Engineer: The target is a copper-binding protein from Betaproteobacteria.

Target sequence: MKSLLSALAAASLVLAFPAHSAEELSEGTVRKIDAPAQRVMVQHGPIKNLGMGPMTMMFKAKDAAMLKTIKEGDKVRFRVEDIGGEYTITRIEAAK

Starting binder: QKLIKQLKQAIQSLVEIYDLLAKDGKNDDDDKKIIEETKDNIQKLIQKYISSGGDSKEIIKILEKIKKKVDNEDIKEVIDEFIKKLR

Structure prediction before any mutation:
């Protein structure tokens, strides 16, 4: 009697979740850009790392250069962190 | 807590959009939709806070503090409308 099933199941489970978890990105659409304030308004879906539901909200951009990579109407993937008590975009990229 | 922080951010987003619109002099349909969406966010967050056992007087305090810091009369009227609904 061969126990091949137990060996295969164990190997499969070990590889399912690597330790280097990628940044969780949220999705949204750029509605307004306030370049002098270094802020962008995003109509977004859930933001799980902040416990935030779908909303349209203004966020600070960590780097002014981020605002040069987007325009109003763009669909984006982005990361928001609570930095010094302010919700701040630390990564933003076009969805296409 | 997180709901109060989200509420403060939503109110500040509304203030900022009114300031942007005053600078542009524009008032197109998309701008009106953004204002409606931002007001709706605030209403939903208020309802969520109250439904979780929060005190509406705390929300009024937040709204009055923000109102003191803004110069735009249109947003002051919107803030007053929120306060009136909470009393």
């Amino acid at each position: 009697m061969k126990s091949l099933l137990s060996a295969l199941a164990a190997a499969s489970l070990v590889l399912a979740f690597p330790a280097h978890s990628a940044e969780e990105l949220s999705e949204g659409t750029v509605r307004k850009i306030d370049a002098p304030a270094q802020r962008v308004m995003v109509q977004h879906g859930p933001i799980k790392n902040l416990g935030m539901g779908p909303m349209t909200m203004m966020f600070k951009a960590k780097d002014a250069a981020m605002l040069k990579t987007i325009k109003e109407g763009d669909k984006v993937r982005f990361r928001v962190e609570d930095i010094g008590g302010e919700y701040t975009i630390t990564r933003i990229e076009a969805a296409k | 807590q997180k709901l109060i922080k989200q509420l403060k951010q939503a109110i500040q987003s509304l203030v900022e959009i009114y300031d942007l619109l005053a600078k542009d002099g524009k008032n197109d349909d998309d701008d009106k939709k953004i204002i409606e969406e931002t007001k709706d966010n605030i209403q939903k967050l208020i309802q969520k806070y109250i439904s979780s056992g929060g005190d509406s007087k705390e929300i009024i305090k937040i709204l009055e503090k923000i109102k003191k810091k803004v110069d735009n009369e249109d947003i002051k009227e919107v803030i007053d409308e929120f306060i009136k609904k909470l009393r």

Analyst: Every structure and binding outcome discussed here is a computational prediction, not a measurement.

Engineer: Does the binder variant with Asp31His and Ile34Tyr bind more tightly than the starting design?

Analyst: No, it is predicted to bind less tightly. His31 still touches target Lys32 but loses the aspartate's salt bridge. Tyr34 meets the same target residues as isoleucine, Arg31, Lys32 and Met41, yet binder Ile17 and Asp30 lose contacts there. The larger ring may crowd this patch. The start remains the running best.

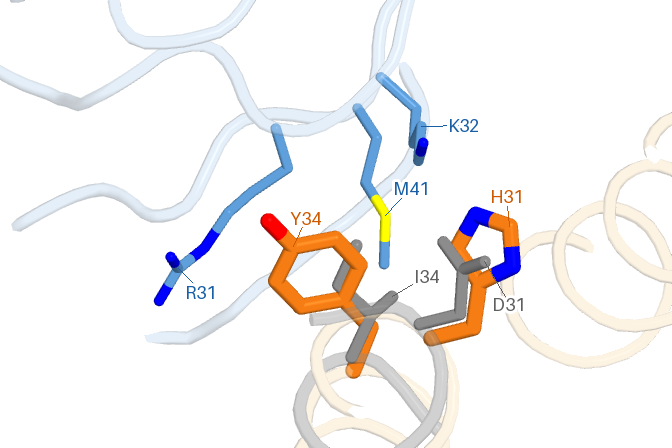
Ile34Tyr and Asp31His by target Arg31, Lys32 and Met41, with old side chains gray, new ones orange and target residues blue. These views use one predicted model apiece and draw its polar contacts as dashes; the text follows the consensus of the predictions, so the two can differ.

Engineer: What happens to binding with Lys5Met, Leu20Lys and Ile34Trp?

Analyst: Predicted binding gets much weaker. Uncharged Met5 cannot keep the salt bridge to target Asp82, and Lys20 leaves target Asp34 to graze Lys32. Trp34 comes with the same neighboring losses as Tyr34, again suggesting crowding, though any of these mutations could contribute.

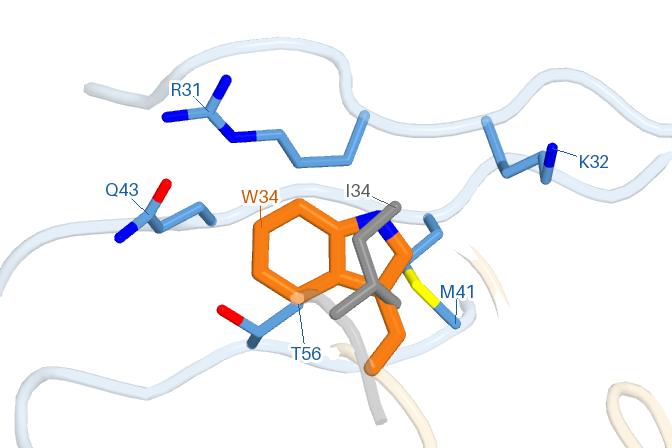
Ile34Trp among target Arg31, Lys32 and Met41.

Engineer: Is the variant with Ser13Ala, Glu16Lys and Glu37Leu expected to keep, gain or lose binding?

Analyst: It is likely to lose a great deal. The mutations remove Ser13's hydrogen bond to the target Met58 backbone, along with the salt bridges from Glu16 to target Arg39 and Glu37 to target Arg31. No reliable bound arrangement emerges, so the new contacts are unknown.

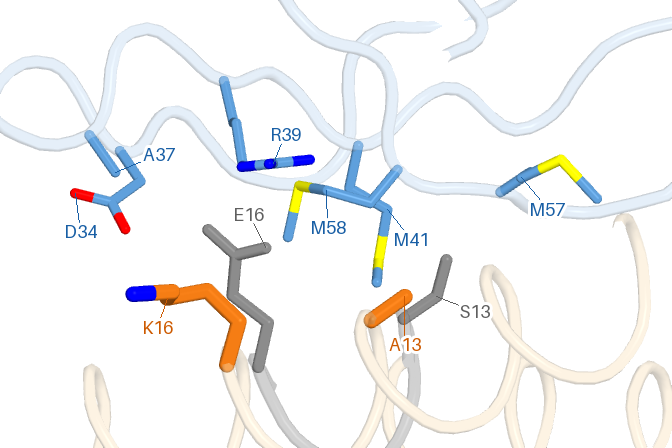
Glu16Lys and Ser13Ala with target Asp34, Arg39 and Met58.

Engineer: Do Glu16Tyr and Thr38Tyr give tighter binding than the running best?

Analyst: No, modelled binding is far weaker. Tyr16 trades the salt bridge with target Arg39 for a hydrogen bond to target Asp34. Tyr38 presses against target Thr56 and Met57, where threonine hardly reached, while binder Gln9 loses its hold on Met57 and Met58. Lost charge or added bulk could be responsible.

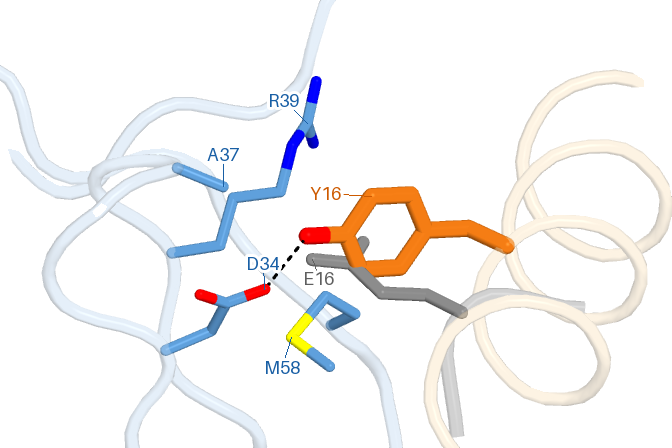
Glu16Tyr near target Asp34, Arg39 and Met58.

Engineer: What happens if we go with Ser13Asn, Ile34Thr and Leu45Ala?

Analyst: Computed binding drops sharply. Asn13 adds a hydrogen bond to the target Thr56 backbone, but Thr34 leaves target Arg31, Lys32 and Met41 for Thr56, and Ala45 loses target Met55. The binder shifts, perhaps because the smaller side chains no longer brace its second helix.

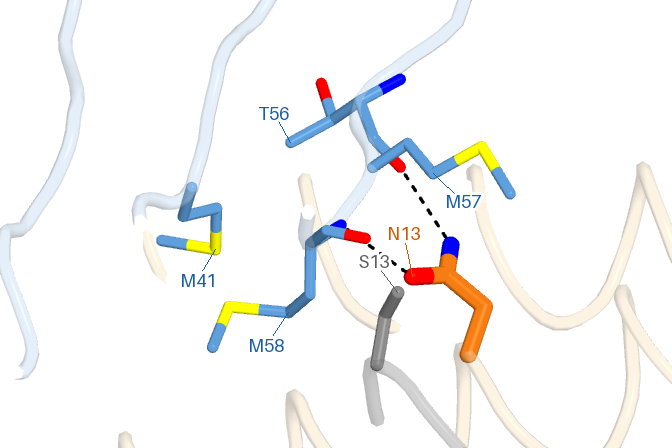
Ser13Asn alongside target Thr56, Met57 and Met58.

Engineer: Should Gln6Ile with Gln9Asn keep, gain or lose binding?

Analyst: It is predicted to gain, and becomes the running best. In the binder's first helix, Ile6 gives up a hydrogen bond to the target Gly51 backbone but touches Met55 as well as Met52 and Tyr87. Asn9 stays against target Met57 and Tyr87, without the bond to Met58's backbone. A hydrophobic residue plausibly suits this methionine-rich surface, though neither mutation is tested alone.

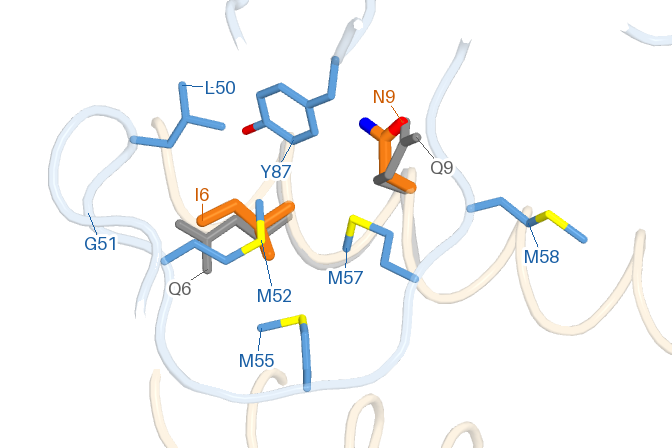
Gln6Ile and Gln9Asn with target Met52, Met55, Met57 and Tyr87.

Engineer: Does adding Leu20Met, Lys26Glu and Leu45Arg make that design bind more tightly?

Analyst: No, far less tightly in the prediction. Met20 adds target Lys32 to its Asp34 contact, and binder loop position 26 stays off the interface. Arg45 moves from target Met55 to Met52, and binder Ile6 also loses Met55. A charge among these methionines may be unfavorable.

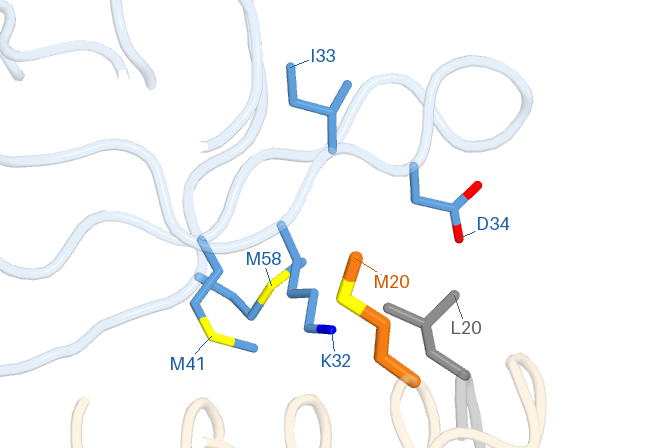
Leu20Met near target Lys32, Asp34 and Met58.

Engineer: What happens when Leu20Met comes with Glu16Gln instead?

Analyst: Predicted binding is roughly unchanged, so the running best stays. Gln16 replaces the salt bridge to target Arg39 with a hydrogen bond and removes a negative charge near target Asp34, effects that may cancel. Met20 lies against target Lys32, Asp34 and Met58, and seems tolerable here.

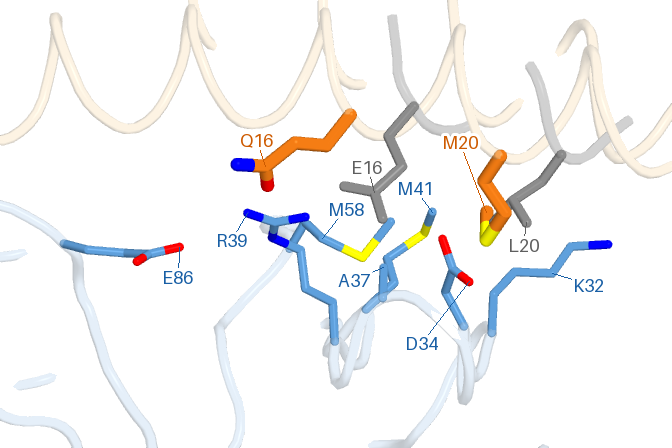
Glu16Gln and Leu20Met by target Lys32, Asp34, Arg39 and Met58.

Engineer: Is Lys5Phe with Ile6Thr expected to keep, gain or lose binding?

Analyst: A large loss is expected. Phe5 forfeits the salt bridge to target Asp82 and only brushes Tyr87. Thr6 hydrogen-bonds to target Tyr87 and keeps Met52 but loses Met55. The new polar bonds apparently cannot make up for the missing charge and hydrophobic surface.

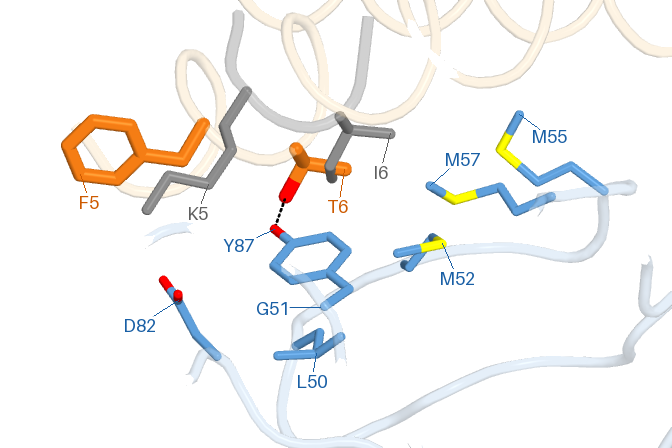
Ile6Thr and Lys5Phe with target Met52, Met55, Asp82 and Tyr87.

Engineer: Does the Glu16Asp and Asn41Ser variant bind more tightly than the running best?

Analyst: No, about as tightly, as modelled. The shorter Asp16 keeps the salt bridge to target Arg39 without sitting close to the like charge of target Asp34. Ser41 loses asparagine's hydrogen bond to the target Thr56 backbone and scarcely reaches Met55, possibly offsetting that relief.

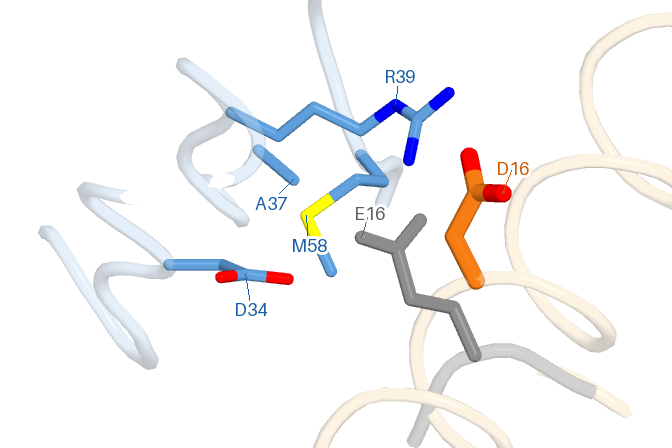
Glu16Asp beside target Asp34, Arg39 and Met58.

Engineer: What happens if Glu16Asp is paired with Asp28Ser?

Analyst: Very little changes in computed binding. Asp16 again pairs with target Arg39, and binder loop position 28 makes no lasting contact either way. Binder Leu20 and Leu21 gain target Lys32, while Lys5, Ile6 and Asn9 lose some packing. Shortening the acid seems insufficient for a gain.

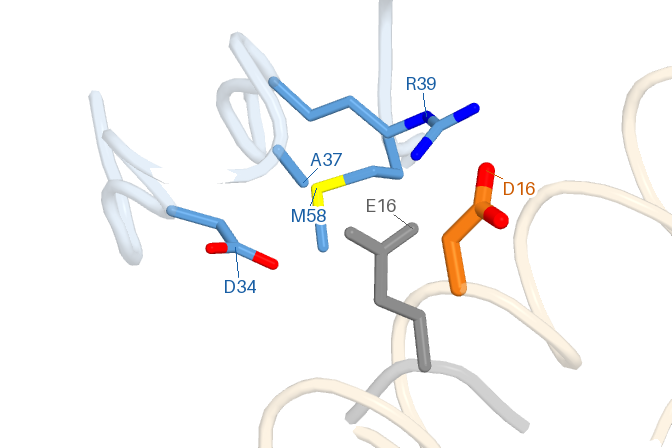
Glu16Asp with target Asp34, Ala37, Arg39 and Met58.

Engineer: Would Glu16Asp, Asp31Gln and Val78Ile together keep, gain or lose binding?

Analyst: They are predicted to keep it, and are not carried forward. Asp16 behaves as before, and position 78, in the binder's fourth helix, is off the interface. Gln31 loses the salt bridge to target Lys32, which suggests that this bridge is dispensable here.

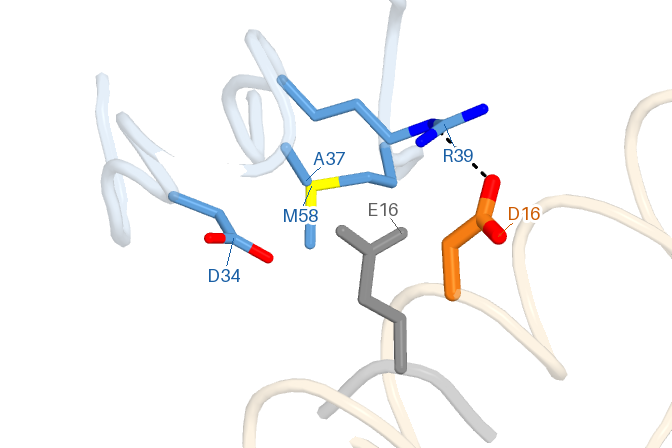
Glu16Asp and the nearby target Asp34, Arg39 and Met58.

Engineer: Does the variant with Lys5Arg, Asp31Ser and Ile34Phe bind more tightly?

Analyst: No, it is computed to bind less tightly. Arg5 preserves the salt bridge to target Asp82, but Ser31 lets go of target Lys32, and Phe34 retains only target Arg31. Binder Asp30 and Glu37 lose their bridges to that arginine. An aromatic ring at 34 again looks disruptive, though its effect is not isolated.

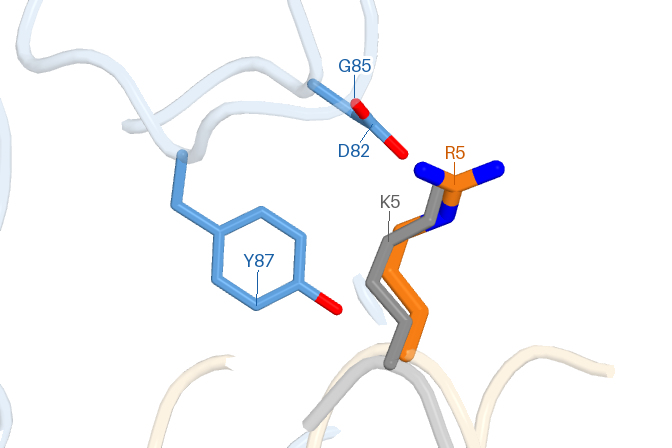
Lys5Arg near target Asp82, Gly85 and Tyr87.

Engineer: What do Leu20Ala and Lys26Pro do to binding?

Analyst: It weakens in the prediction. Ala20 loses target Asp34 and only skims Met41, while farther along the helix binder Ile6 and Asn9 lose packing. Pro26 has no stable target contact but could alter the binder's loop, so either mutation may matter.

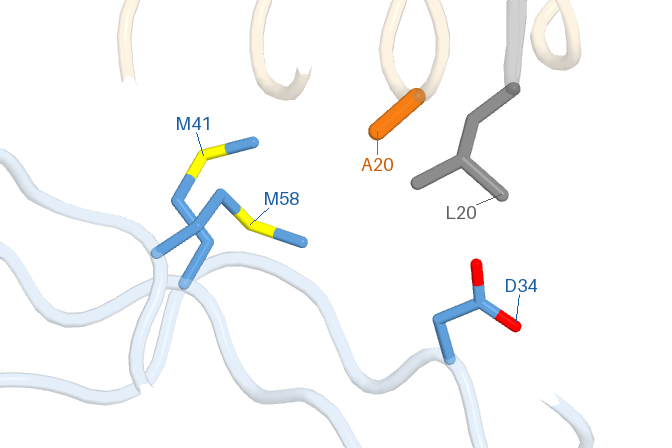
Leu20Ala with target Asp34, Met41 and Met58.

Engineer: Are Ile17Val, Lys33Glu and Glu37Arg expected to keep, gain or lose binding?

Analyst: They are likely to keep it, leaving the running best in place. Val17 holds target Met41 but loses Lys32 and Met58. Arg37 puts a like charge beside target Arg31, where glutamate made a salt bridge, but Glu33 now forms a bridge there and may compensate.

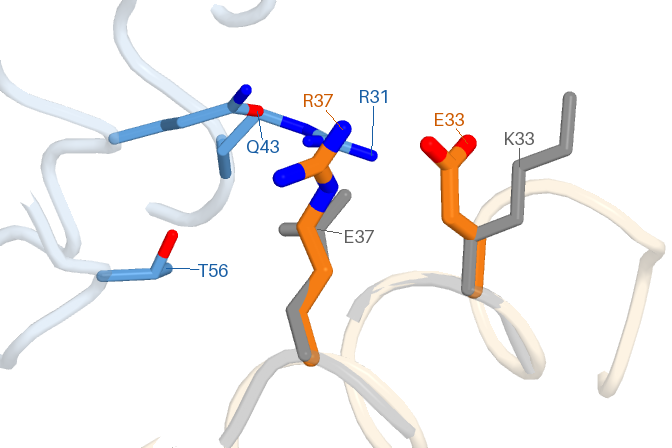
Glu37Arg and Lys33Glu by target Arg31, Gln43 and Thr56.

Engineer: Do Ile6Phe and Ile17Met tighten binding over the running best?

Analyst: No, predicted binding is looser. Phe6 reaches target Leu50 and Gly51 at the expense of Met55, and Met17 leaves target Lys32 for Thr56 and Met57. Binder Asp30 and Glu37 lose their salt bridges to target Arg31, so the new shapes may seat the helices less well.

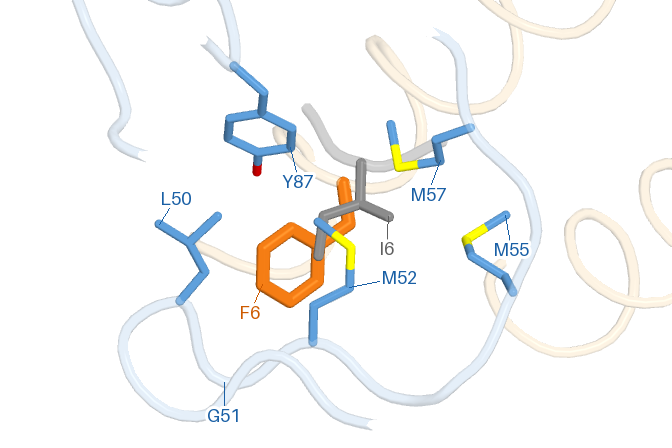
Ile6Phe among target Leu50, Gly51, Met52, Met55 and Tyr87.

Engineer: What happens with Gln1Ser, Glu16Asp and Asn41Lys?

Analyst: Predicted binding improves, making this the running best. Lys41 stays against target Met55 and hydrogen-bonds to the backbone of Pro54 instead of Thr56. Asp16 keeps target Arg39, and position 1 remains free. Despite some lost packing, binder Lys2 gains target Leu50, and Asn9 bonds to the target backbone at Gly85 and Tyr87. Earlier Asp16 variants were neutral, so Lys41 may contribute, but the gain belongs to the combination.

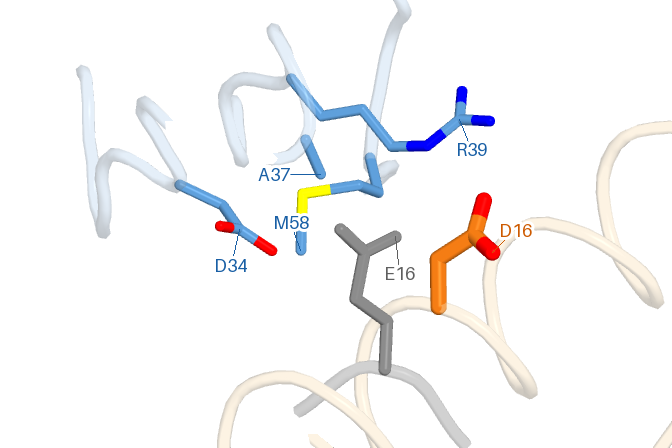
Glu16Asp shown with target Asp34, Arg39 and Met58.

Engineer: Should adding Lys2Arg and Lys65Glu keep, gain or lose binding?

Analyst: Binding is expected to hold steady, so neither is adopted. Arg2 touches target Gly51 as well as Leu50, with no evident benefit, and position 65 in the binder's third helix has no lasting target contact.

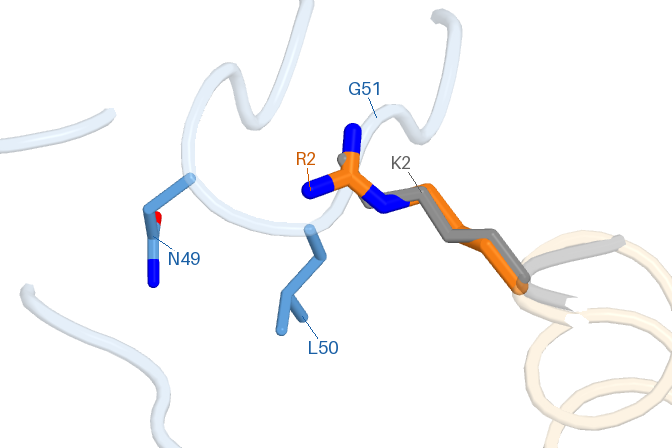
Lys2Arg near target Asn49, Leu50 and Gly51.

Engineer: Which design is best overall?

Analyst: The one carrying Gln1Ser, Gln6Ile, Gln9Asn, Glu16Asp and Asn41Lys. It is predicted to bind far better than the start, with a confidently modelled interface.

Its sequence: SKLIKILKNAIQSLVDIYDLLAKDGKNDDDDKKIIEETKDKIQKLIQKYISSGGDSKEIIKILEKIKKKVDNEDIKEVIDEFIKKLR

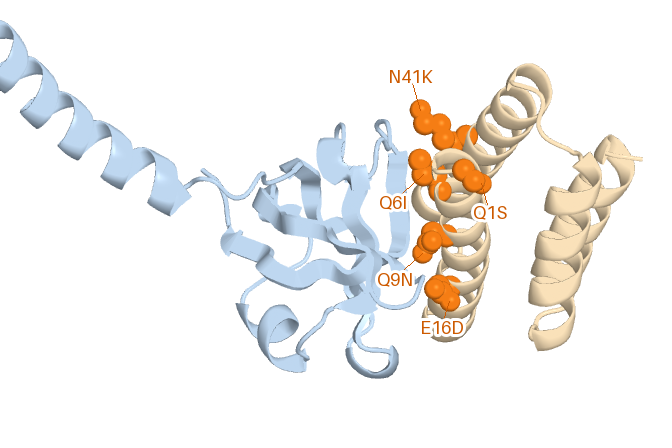
The whole final complex, with the target pale blue, the binder pale orange and side chains that differ from the start as orange spheres.

Engineer: What does this target want from a binder?

Analyst: The predictions favor a first helix that combines hydrophobic packing with well-placed charges. Binder Ile6 rests on target Met52, Ile17 on Met41 and Met58, and Leu20 and Leu21 around Lys32. Small polar residues meet the target backbone, Asn9 at Gly85 and Tyr87, and Ser13 at Met58. A positive residue at binder position 5 pairs with target Asp82, and a short acid at 16 with target Arg39, though glutamine appears tolerated there.

On the second helix, they favor Ile34 against target Met41 and Lys41 reaching target Pro54 and Met55. Binder Asp24 and Asp31 pair with target Lys32, although Asp31 seems replaceable.

They argue against aromatics or threonine at binder positions 6 and 34, an uncharged residue at 5, lysine or tyrosine at 16, alanine or lysine at 20, and alanine or arginine at 45. Each of these comes with other mutations, so the individual cautions are inferences.